# Substitutions in a minibinder against terpene synthase 2

The target is terpene synthase 2 from Physarum polycephalum.

Target sequence: MKKKTVLYKYPMMAQMSYDQQELLDQLPHLDFSHFHSAFKSGFNASINAMEEKALRNAALYFPAEDVKMLGDMGGLVARMFYKASDERGAVLLDIFVFAFITDDLLEKPELRRHNENYRKLQILILKLVRNESFPEKDYPEWRNLITFSRPIFSKFQNLASPTLFHRFAFQYQEYLQGVDWEASIRSPNPVPDIETCKHVKRHLSGGQVAFVLAEFSREIEVPIAVRAHPGMQKFCSLASDLASYDNDIFSLKKEVRDGVVCNTILFLYLHGITKSLQAAVDRVVHMRKQTEREIISLINDLPQFGRDNAVAQEYISAITRCIGGNFEWCSKSTRYHVASSLPHSKL

Starting binder sequence: NLLNRLIEMLPELSPEDYVVWAMYEILKYWGYSDEKIEKLVKKAMKTDAAKELIKEIEKFQENGELTRSEAIEIIFKIRRILFDVELN

Backbone model:
Amino acid sequence: MKKKTVLYKYPMMAQMSYDQQELLDQLPHLDFSHFHSAFKSGFNASINAMEEKALRNAALYFPAEDVKMLGDMGGLVARMFYKASDERGAVLLDIFVFAFITDDLLEKPELRRHNENYRKLQILILKLVRNESFPEKDYPEWRNLITFSRPIFSKFQNLASPTLFHRFAFQYQEYLQGVDWEASIRSPNPVPDIETCKHVKRHLSGGQVAFVLAEFSREIEVPIAVRAHPGMQKFCSLASDLASYDNDIFSLKKEVRDGVVCNTILFLYLHGITKSLQAAVDRVVHMRKQTEREIISLINDLPQFGRDNAVAQEYISAITRCIGGNFEWCSKSTRYHVASSLPHSKL
Amino acid sequence: NLLNRLIEMLPELSPEDYVVWAMYEILKYWGYSDEKIEKLVKKAMKTDAAKELIKEIEKFQENGELTRSEAIEIIFKIRRILFDVELN
């Protein structure tokens, strides 16, 4: 077999490093343009009230300090999925608690130093999300996680259609690929090229996971003819991008303090696309506004789906209210310290 | 890291060998059994999507240049093919 030489146009890793203190020194001087989301949110007080019970249950299995970091998950779920029944709202809240707890576990430095254990935990997370049977004795370090998680995904599987459950599991696996890749580029020195950064952000955002859950929250089954339509797929992609830009904007100061570089504002500045951090902020705010206009235009340009049109409109509504709810939550509860709509801080 | 390893091996194998190898590595990474991997890869390699992807890789190898973004897109297409086969 004859081996062919392929030359990459860009280096495998970025050759730049950055100075965290330089970024920290700029943060107090940043000016964020005022803007509002065109997408409305709601608020489900019953779901919001479930937080206390969900966190008490989590505290039976995880350290109280880690559970306290979840102190506004009720507000997030209550806004993103405000039309959900109490039964489905409780499941949605538990899925978000699970996701944020497992994100924290994957971020622990000792685990990341042990690549085999990091991979083992990712596989366990996927098995739990799939509600798979497996020898639990193979994961002795995470027996509390297994016991915590099984009732959640058992109930989710019982309430979801088989197709929706499988779609959730697929999107969760894609999300974990983004988390895995982001972990490989968090090294303080290499900053990946901008095209690589865009791909990482799209998978890491968790938006596609959230949109399957939005469908679950509305108790709808969206036909393949609607979901697979190219315009609908573009709508979902743009909606995910919008939520990611909102998370980048609202979380920038926290992410700089935490030494996180996987933020579109930081990518633009560190790659020299913009001459200042303020210009990078302004650029991402502009990109966010353009993405919003494109979403609105695309919704207006989508075809009628005949007999499926009512469910297609409910699907669009579920997604737009999901991203509107995320915006409202970020603007009210984040104050630079609370993560996005999904468990990874960059969502 | 799986994604970086998949990117680095793209220039090292023939297009057909790369696609088969990458499918095995992806499924093995996520803890699939050897029996399930063999079944899924056999089914995936029969798809039109896999055949078109092999041709796409051949074109990149003939040109001698590939962006990192293009390599990542190839890998995501491989994952999409596997998922579609597993779902169906």

All structures and binding effects described here are computed, not measured.

## 1. Binder positions 65 and 79

Aspartate in place of Glu65, with proline in place of Arg79, likely leaves complex formation unaffected. Position 65, in a loop, gives up a marginal contact with target Val6. Helical position 79 loses its salt bridge to target Glu174, but the binder shifts and the proline packs against target Gln177 and Trp181. The new packing may offset the lost charge pair. The starting design remains the parent.

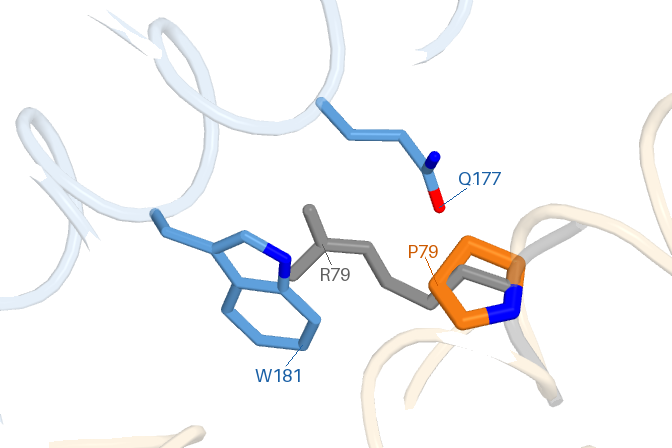
Proline in place of Arg79 near target Gln177 and Trp181, with the old binder laid onto the new pose (old side chain gray, new orange, target residues blue). The close-ups each come from a single predicted structure, whose polar contacts are dashed; the text goes by what most predictions agree on, which may be fewer bonds.

## 2. Binder positions 11 and 76

Change: serine in place of Pro11 and leucine in place of Phe76. Predicted hold on the target: neither tighter nor looser. Position 11 only grazes the target in either form. Phe76 lies against target His199 and His203, whereas leucine meets Gln177, Trp181 and His203, suggesting that either hydrophobic side chain finds partners here. The parent is kept.

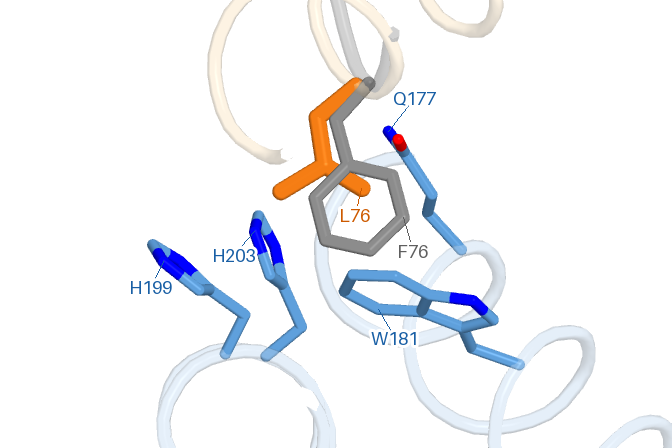
Leucine in place of Phe76 with target Gln177, Trp181, His199 and His203, the old binder laid onto the new pose.

## 3. Binder positions 65 and 79

Introduced together, leucine in place of Glu65 and serine in place of Arg79 give a predicted affinity that is compromised. The mutant cannot be placed reliably on the target and is dropped. Serine cannot reproduce the salt bridge to target Glu174, but neither could proline, so that loss alone is an insufficient explanation. Leu65 may share the responsibility.

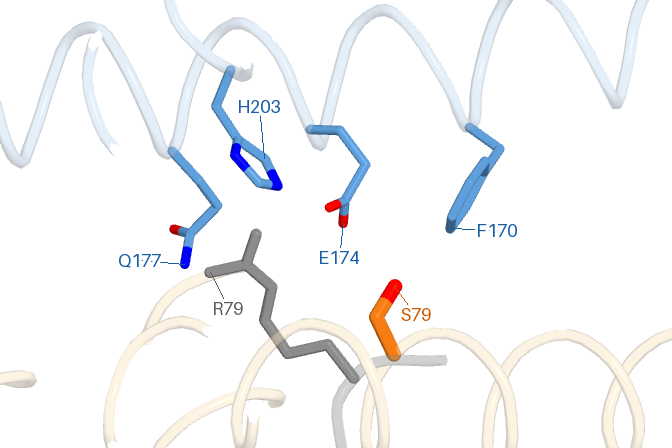
Serine in place of Arg79, laid onto the parent's pose, with target Phe170, Glu174, Gln177 and His203.

## 4. Binder positions 3 and 79

With valine in place of Leu3 and tyrosine in place of Arg79, predicted affinity falls. The parent's Leu3 packs against target Trp181, and its Arg79 pairs with target Glu174. Valine has less reach, and tyrosine is bulky and uncharged, but the mutant's pose is too uncertain to show which matters. Neither is retained.

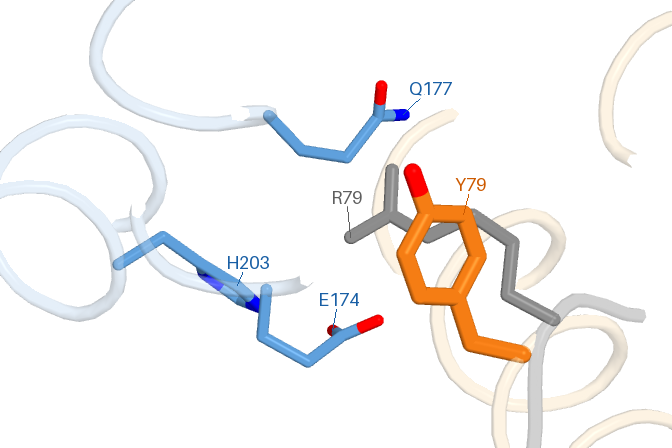
Tyrosine in place of Arg79, laid onto the parent's pose, with target Glu174, Gln177 and His203.

## 5. Binder positions 3 and 68

The mutant with threonine in place of Leu3 and asparagine in place of Arg68 parallels the parent in predicted binding. Position 3 loses target Trp181. Arg68 packs on target Met12 and hydrogen-bonds to Thr196, whereas asparagine merely brushes Thr196. The binder shifts, and its Phe83 gains packing on target Arg119, Gln122 and Leu126, perhaps in compensation. The parent stands.

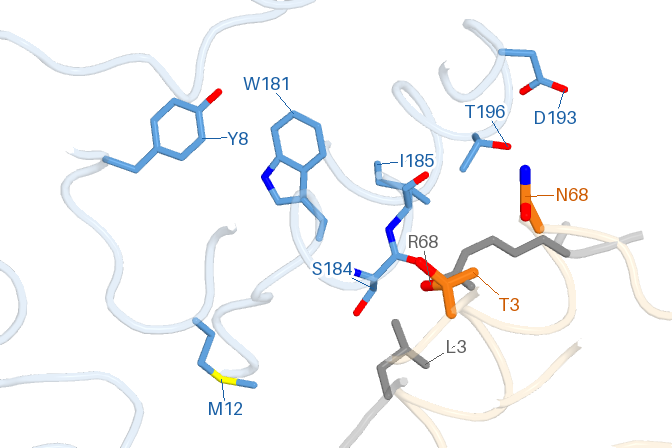
Asparagine in place of Arg68 and threonine in place of Leu3, with target residues including Met12, Trp181 and Thr196.

## 6. Binder positions 67 and 72

With valine in place of Thr67 and phenylalanine in place of Ile72, the modelled hold is neither firmer nor looser than the parent's. Loop position 67 remains peripheral. The larger ring at 72 keeps target Thr196 and His199 and adds Trp181, but binder Ser69 loses its hydrogen bond to His199. Gain and loss may cancel, and the pair is set aside.

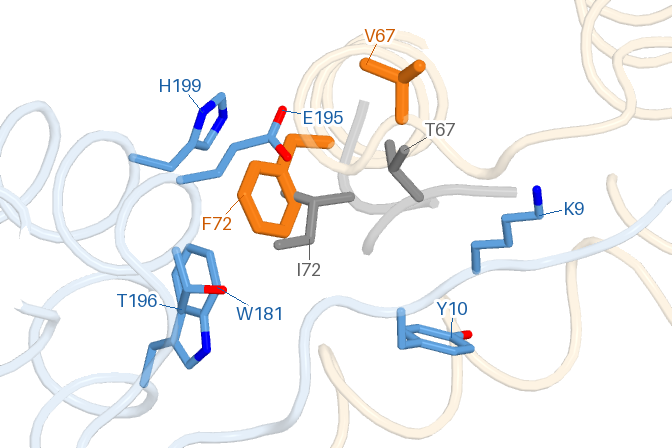
Phenylalanine in place of Ile72 and valine in place of Thr67, with target residues including Trp181, Thr196 and His199.

## 7. Binder positions 2 and 4

Asparagine in place of Leu2, with tyrosine in place of Asn4, likely favors complex formation. Both lie in the first helix, and position 2 stays at the fringe of the interface. Asn4 scarcely reaches target Met12, whereas the tyrosine packs against target Ile185. The pose shifts, with binder Arg79 gaining a hydrogen bond to target Gln177 and binder Arg68 losing its bond to target Thr196. An aromatic ring on a nonpolar surface is a plausible source of the gain, though it is not tested alone. This mutant becomes the parent.

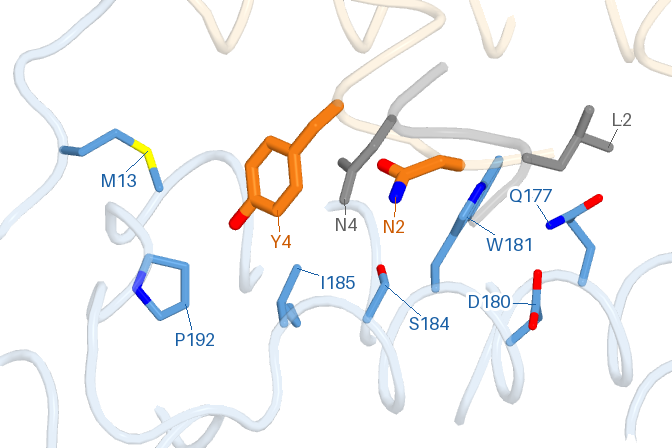
Tyrosine in place of Asn4 and asparagine in place of Leu2, with target residues including Trp181, Ser184, Ile185 and Pro192.

## 8. Binder positions 68 and 83

Change: glutamate in place of Arg68 and methionine in place of Phe83. Predicted hold on the target: much looser. In the new parent, Arg68 forms a salt bridge with target Asp193, and Phe83 packs on target Phe170. Glutamate would set one negative charge against another, a plausible penalty, although no dependable pose emerges to confirm it. The mutant is discarded.

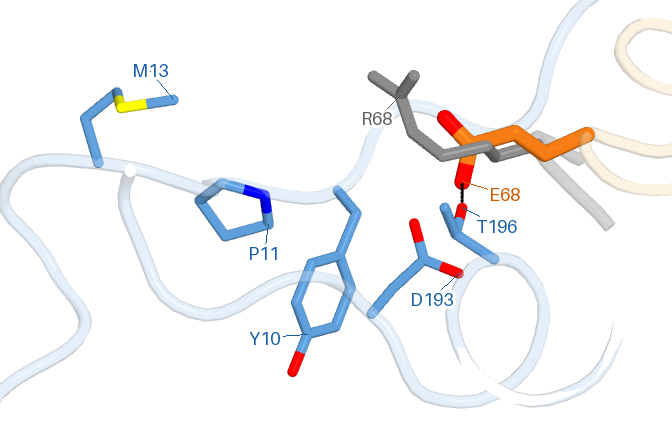
Glutamate in place of Arg68, with target residues including Asp193 and Thr196.

## 9. Binder positions 11 and 29

Isoleucine in place of Pro11 and glutamate in place of Tyr29 together compromise predicted affinity. The parent's Pro11 rests on target Tyr8, while Tyr29, in the second helix, packs on target Arg119 and hydrogen-bonds to Gln122 and Asp180. Glutamate would remove the ring and bring a like charge toward Asp180. The mutant's placement is uncertain, however, and Ile11 may also contribute. Neither is carried forward.

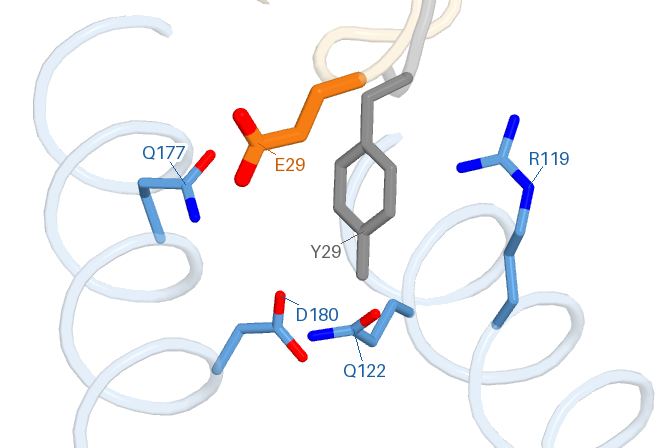
Glutamate in place of Tyr29, laid onto the parent's pose, with target Arg119, Gln122, Gln177 and Asp180.

## 10. Binder positions 12 and 67

Methionine in place of Glu12, with serine in place of Thr67, keeps predicted affinity about unchanged. A salt bridge to target Lys2 and a faint contact with target Lys9 disappear, and neither new residue finds a steady partner. A charge pair at the end of the target chain may simply be worth little. The parent is unchanged.

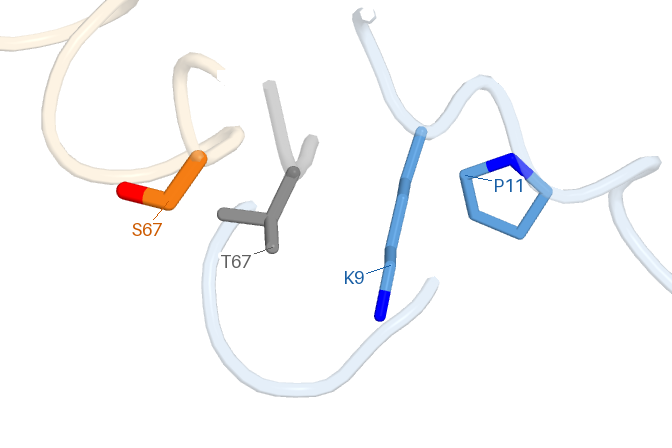
Serine in place of Thr67, with target Lys9 and Pro11.

## 11. Binder positions 61 and 68

The mutant with lysine in place of Gln61 and glutamate in place of Arg68 underperforms the parent in predicted binding. Its pose is unresolved, and it is dropped. Gln61 lightly touches target Lys3 and Val6, so lysine could meet some repulsion. More tellingly, both mutants carrying Glu68 fare worse, consistent with an acid being unwelcome near target Asp193.

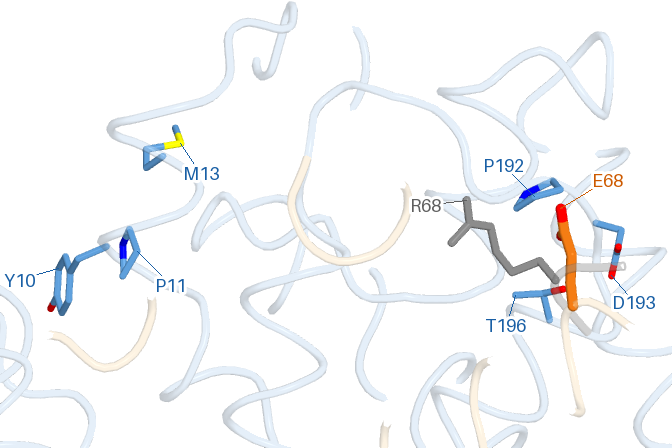
Glutamate in place of Arg68, with target residues including Pro192, Asp193 and Thr196.

## 12. Binder positions 68 and 79

With isoleucine in place of Arg68 and leucine in place of Arg79, the modelled hold is about as firm as the parent's. The salt bridges to target Asp193 and Glu174 vanish. In a shifted pose, Ile68 packs on target Leu7, Pro192 and Thr196, and Leu79 on Gln177. Nonpolar packing can apparently stand in for these charge pairs, so the trouble with Glu68 is more probably its charge than the missing arginine. The parent is retained.

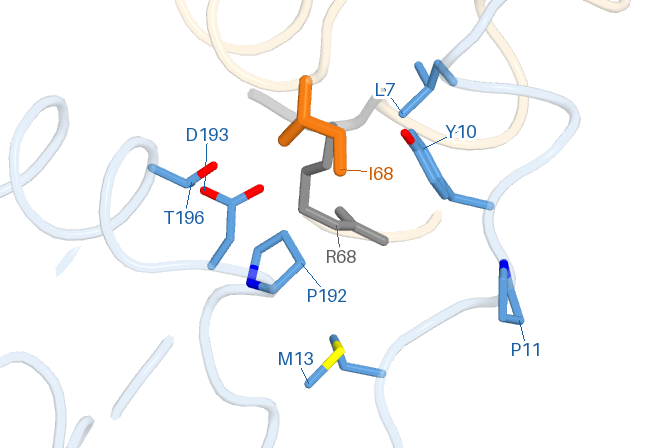
Isoleucine in place of Arg68, with target residues including Leu7, Pro192, Asp193 and Thr196.

## 13. Binder positions 14 and 86

Tyrosine in place of Ser14, with leucine in place of Glu86, likely leaves complex formation unaffected. Neither original residue has a stable contact. Tyr14 now packs on target Lys2 and Lys3, and Leu86 on target Ile123. As the binder shifts, however, its Tyr29 loses packing on target Arg119 and the hydrogen bond to Asp180, which may cancel the additions. Neither substitution is adopted.

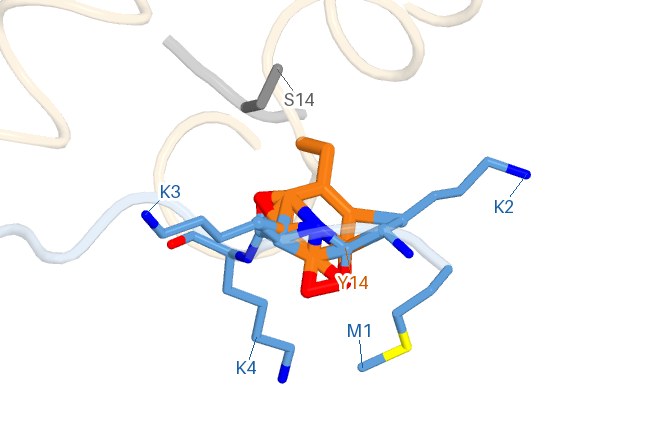
Tyrosine in place of Ser14, with target Met1, Lys2, Lys3 and Lys4.

## 14. Binder positions 69 and 86

Change: alanine in place of Ser69 and serine in place of Glu86. Predicted hold on the target: much tighter. At one end of the fifth helix, position 69 exchanges a hydrogen bond to target His199 for packing on Glu195 and His199. At the other, Ser86 hydrogen-bonds to target His166, where glutamate had no steady partner. Binder Leu3, Arg68 and Ala71 also gain packing on target Val200, Met12 and Tyr8, respectively. Alanine is small and favors helices, so it may help this helix seat closely, but the credit belongs to the pair. This mutant becomes the parent.

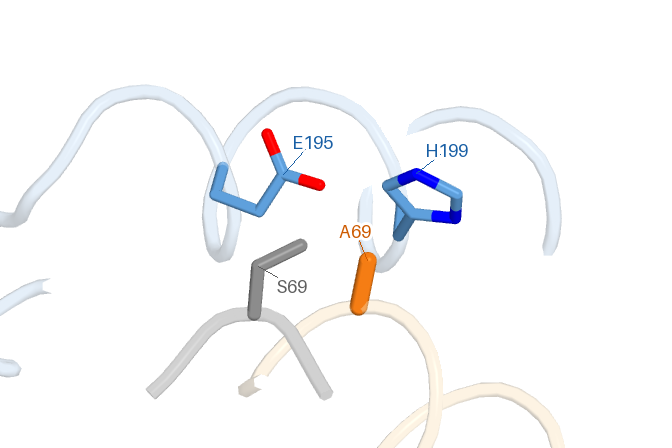
Alanine in place of Ser69, with target Glu195 and His199.

## 15. Binder positions 72 and 83

Introduced together, valine in place of Ile72 and methionine in place of Phe83 give a predicted affinity that is improved. Valine keeps target His199 and Val200 but releases Thr196. Methionine keeps target Phe170 and gives up packing on His166 and Arg167, while gaining a backbone hydrogen bond to His166. Binder Trp30 moves toward target Arg130 and Phe170. Slimmer side chains may ease the fit, though the contacts do not establish this. Met83 is evidently acceptable here, further implicating Glu68 in mutant 8. Both substitutions pass into the parent.

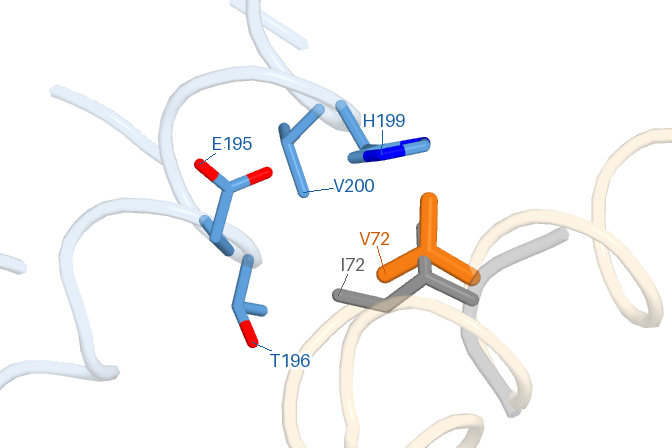
Valine in place of Ile72, with target Glu195, Thr196, His199 and Val200.

## 16. Binder positions 6 and 30

Phenylalanine in place of Leu6, with alanine in place of Trp30, leaves predicted affinity about the same. Position 6 has no lasting contact in either form. Alanine loses the indole's packing on target Phe170 and Gln173 but preserves the backbone hydrogen bond to Arg130. Binder Tyr29 gains contacts with target Gln173 and Leu176, perhaps covering for the missing ring. The parent is kept.

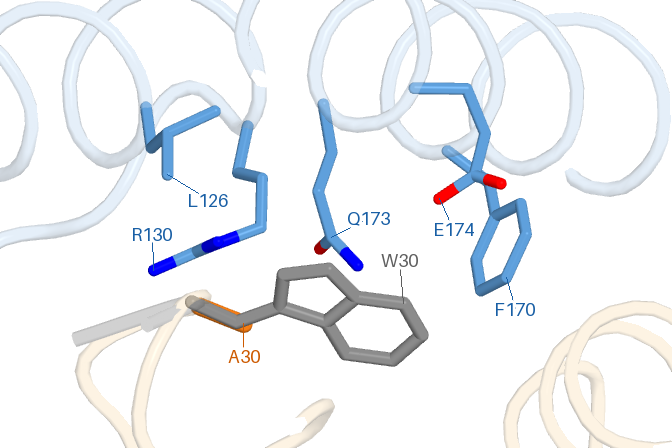
Alanine in place of Trp30, with target Leu126, Arg130, Phe170, Gln173 and Glu174.

## The final design and what the predictions favor

The best design is mutant 15, which carries Asn2, Tyr4, Ala69, Val72, Met83 and Ser86. Its interface is modelled with confidence, and it is predicted to bind far better than the starting design.

Final binder sequence: NNLYRLIEMLPELSPEDYVVWAMYEILKYWGYSDEKIEKLVKKAMKTDAAKELIKEIEKFQENGELTRAEAVEIIFKIRRILMDVSLN

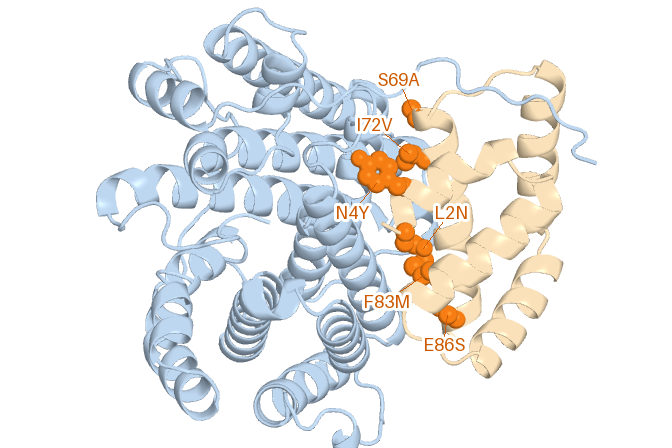
The final complex, with the target pale blue, the binder pale orange and side chains that differ from the start as orange spheres.

The predictions favor a fifth helix with compact nonpolar residues, Ala69 and Val72, against target Glu195, His199 and Val200. Further along, binder Glu73 hydrogen-bonds to target His199 and His203, Phe76 covers target His203 and Leu204, and Met83 meets target Phe170. Serine at 86 accompanies the largest gain, although its hydrogen bond is not among the final contacts.

In the first helix, the favored design sets an aromatic Tyr4 against target Met12, Trp181 and Pro192, with Leu3 alongside. The binder loop around Gly64 and Leu66 pairs its backbone with target Leu7 and Lys9. In the second helix, Tyr29 offers both a ring and a hydroxyl to the patch formed by target Arg119, Gln122 and Asp180.

The predictions argue against glutamate at binder position 68 and, less firmly, at 29, both near target aspartates. Serine and tyrosine at 79 appear only in weaker mutants, though their partner substitutions cloud the cause. The salt bridges from binder positions 12, 68 and 79 seem replaceable, and extra bulk at 14, 72 or 86 brings no predicted gain in the pairs tried.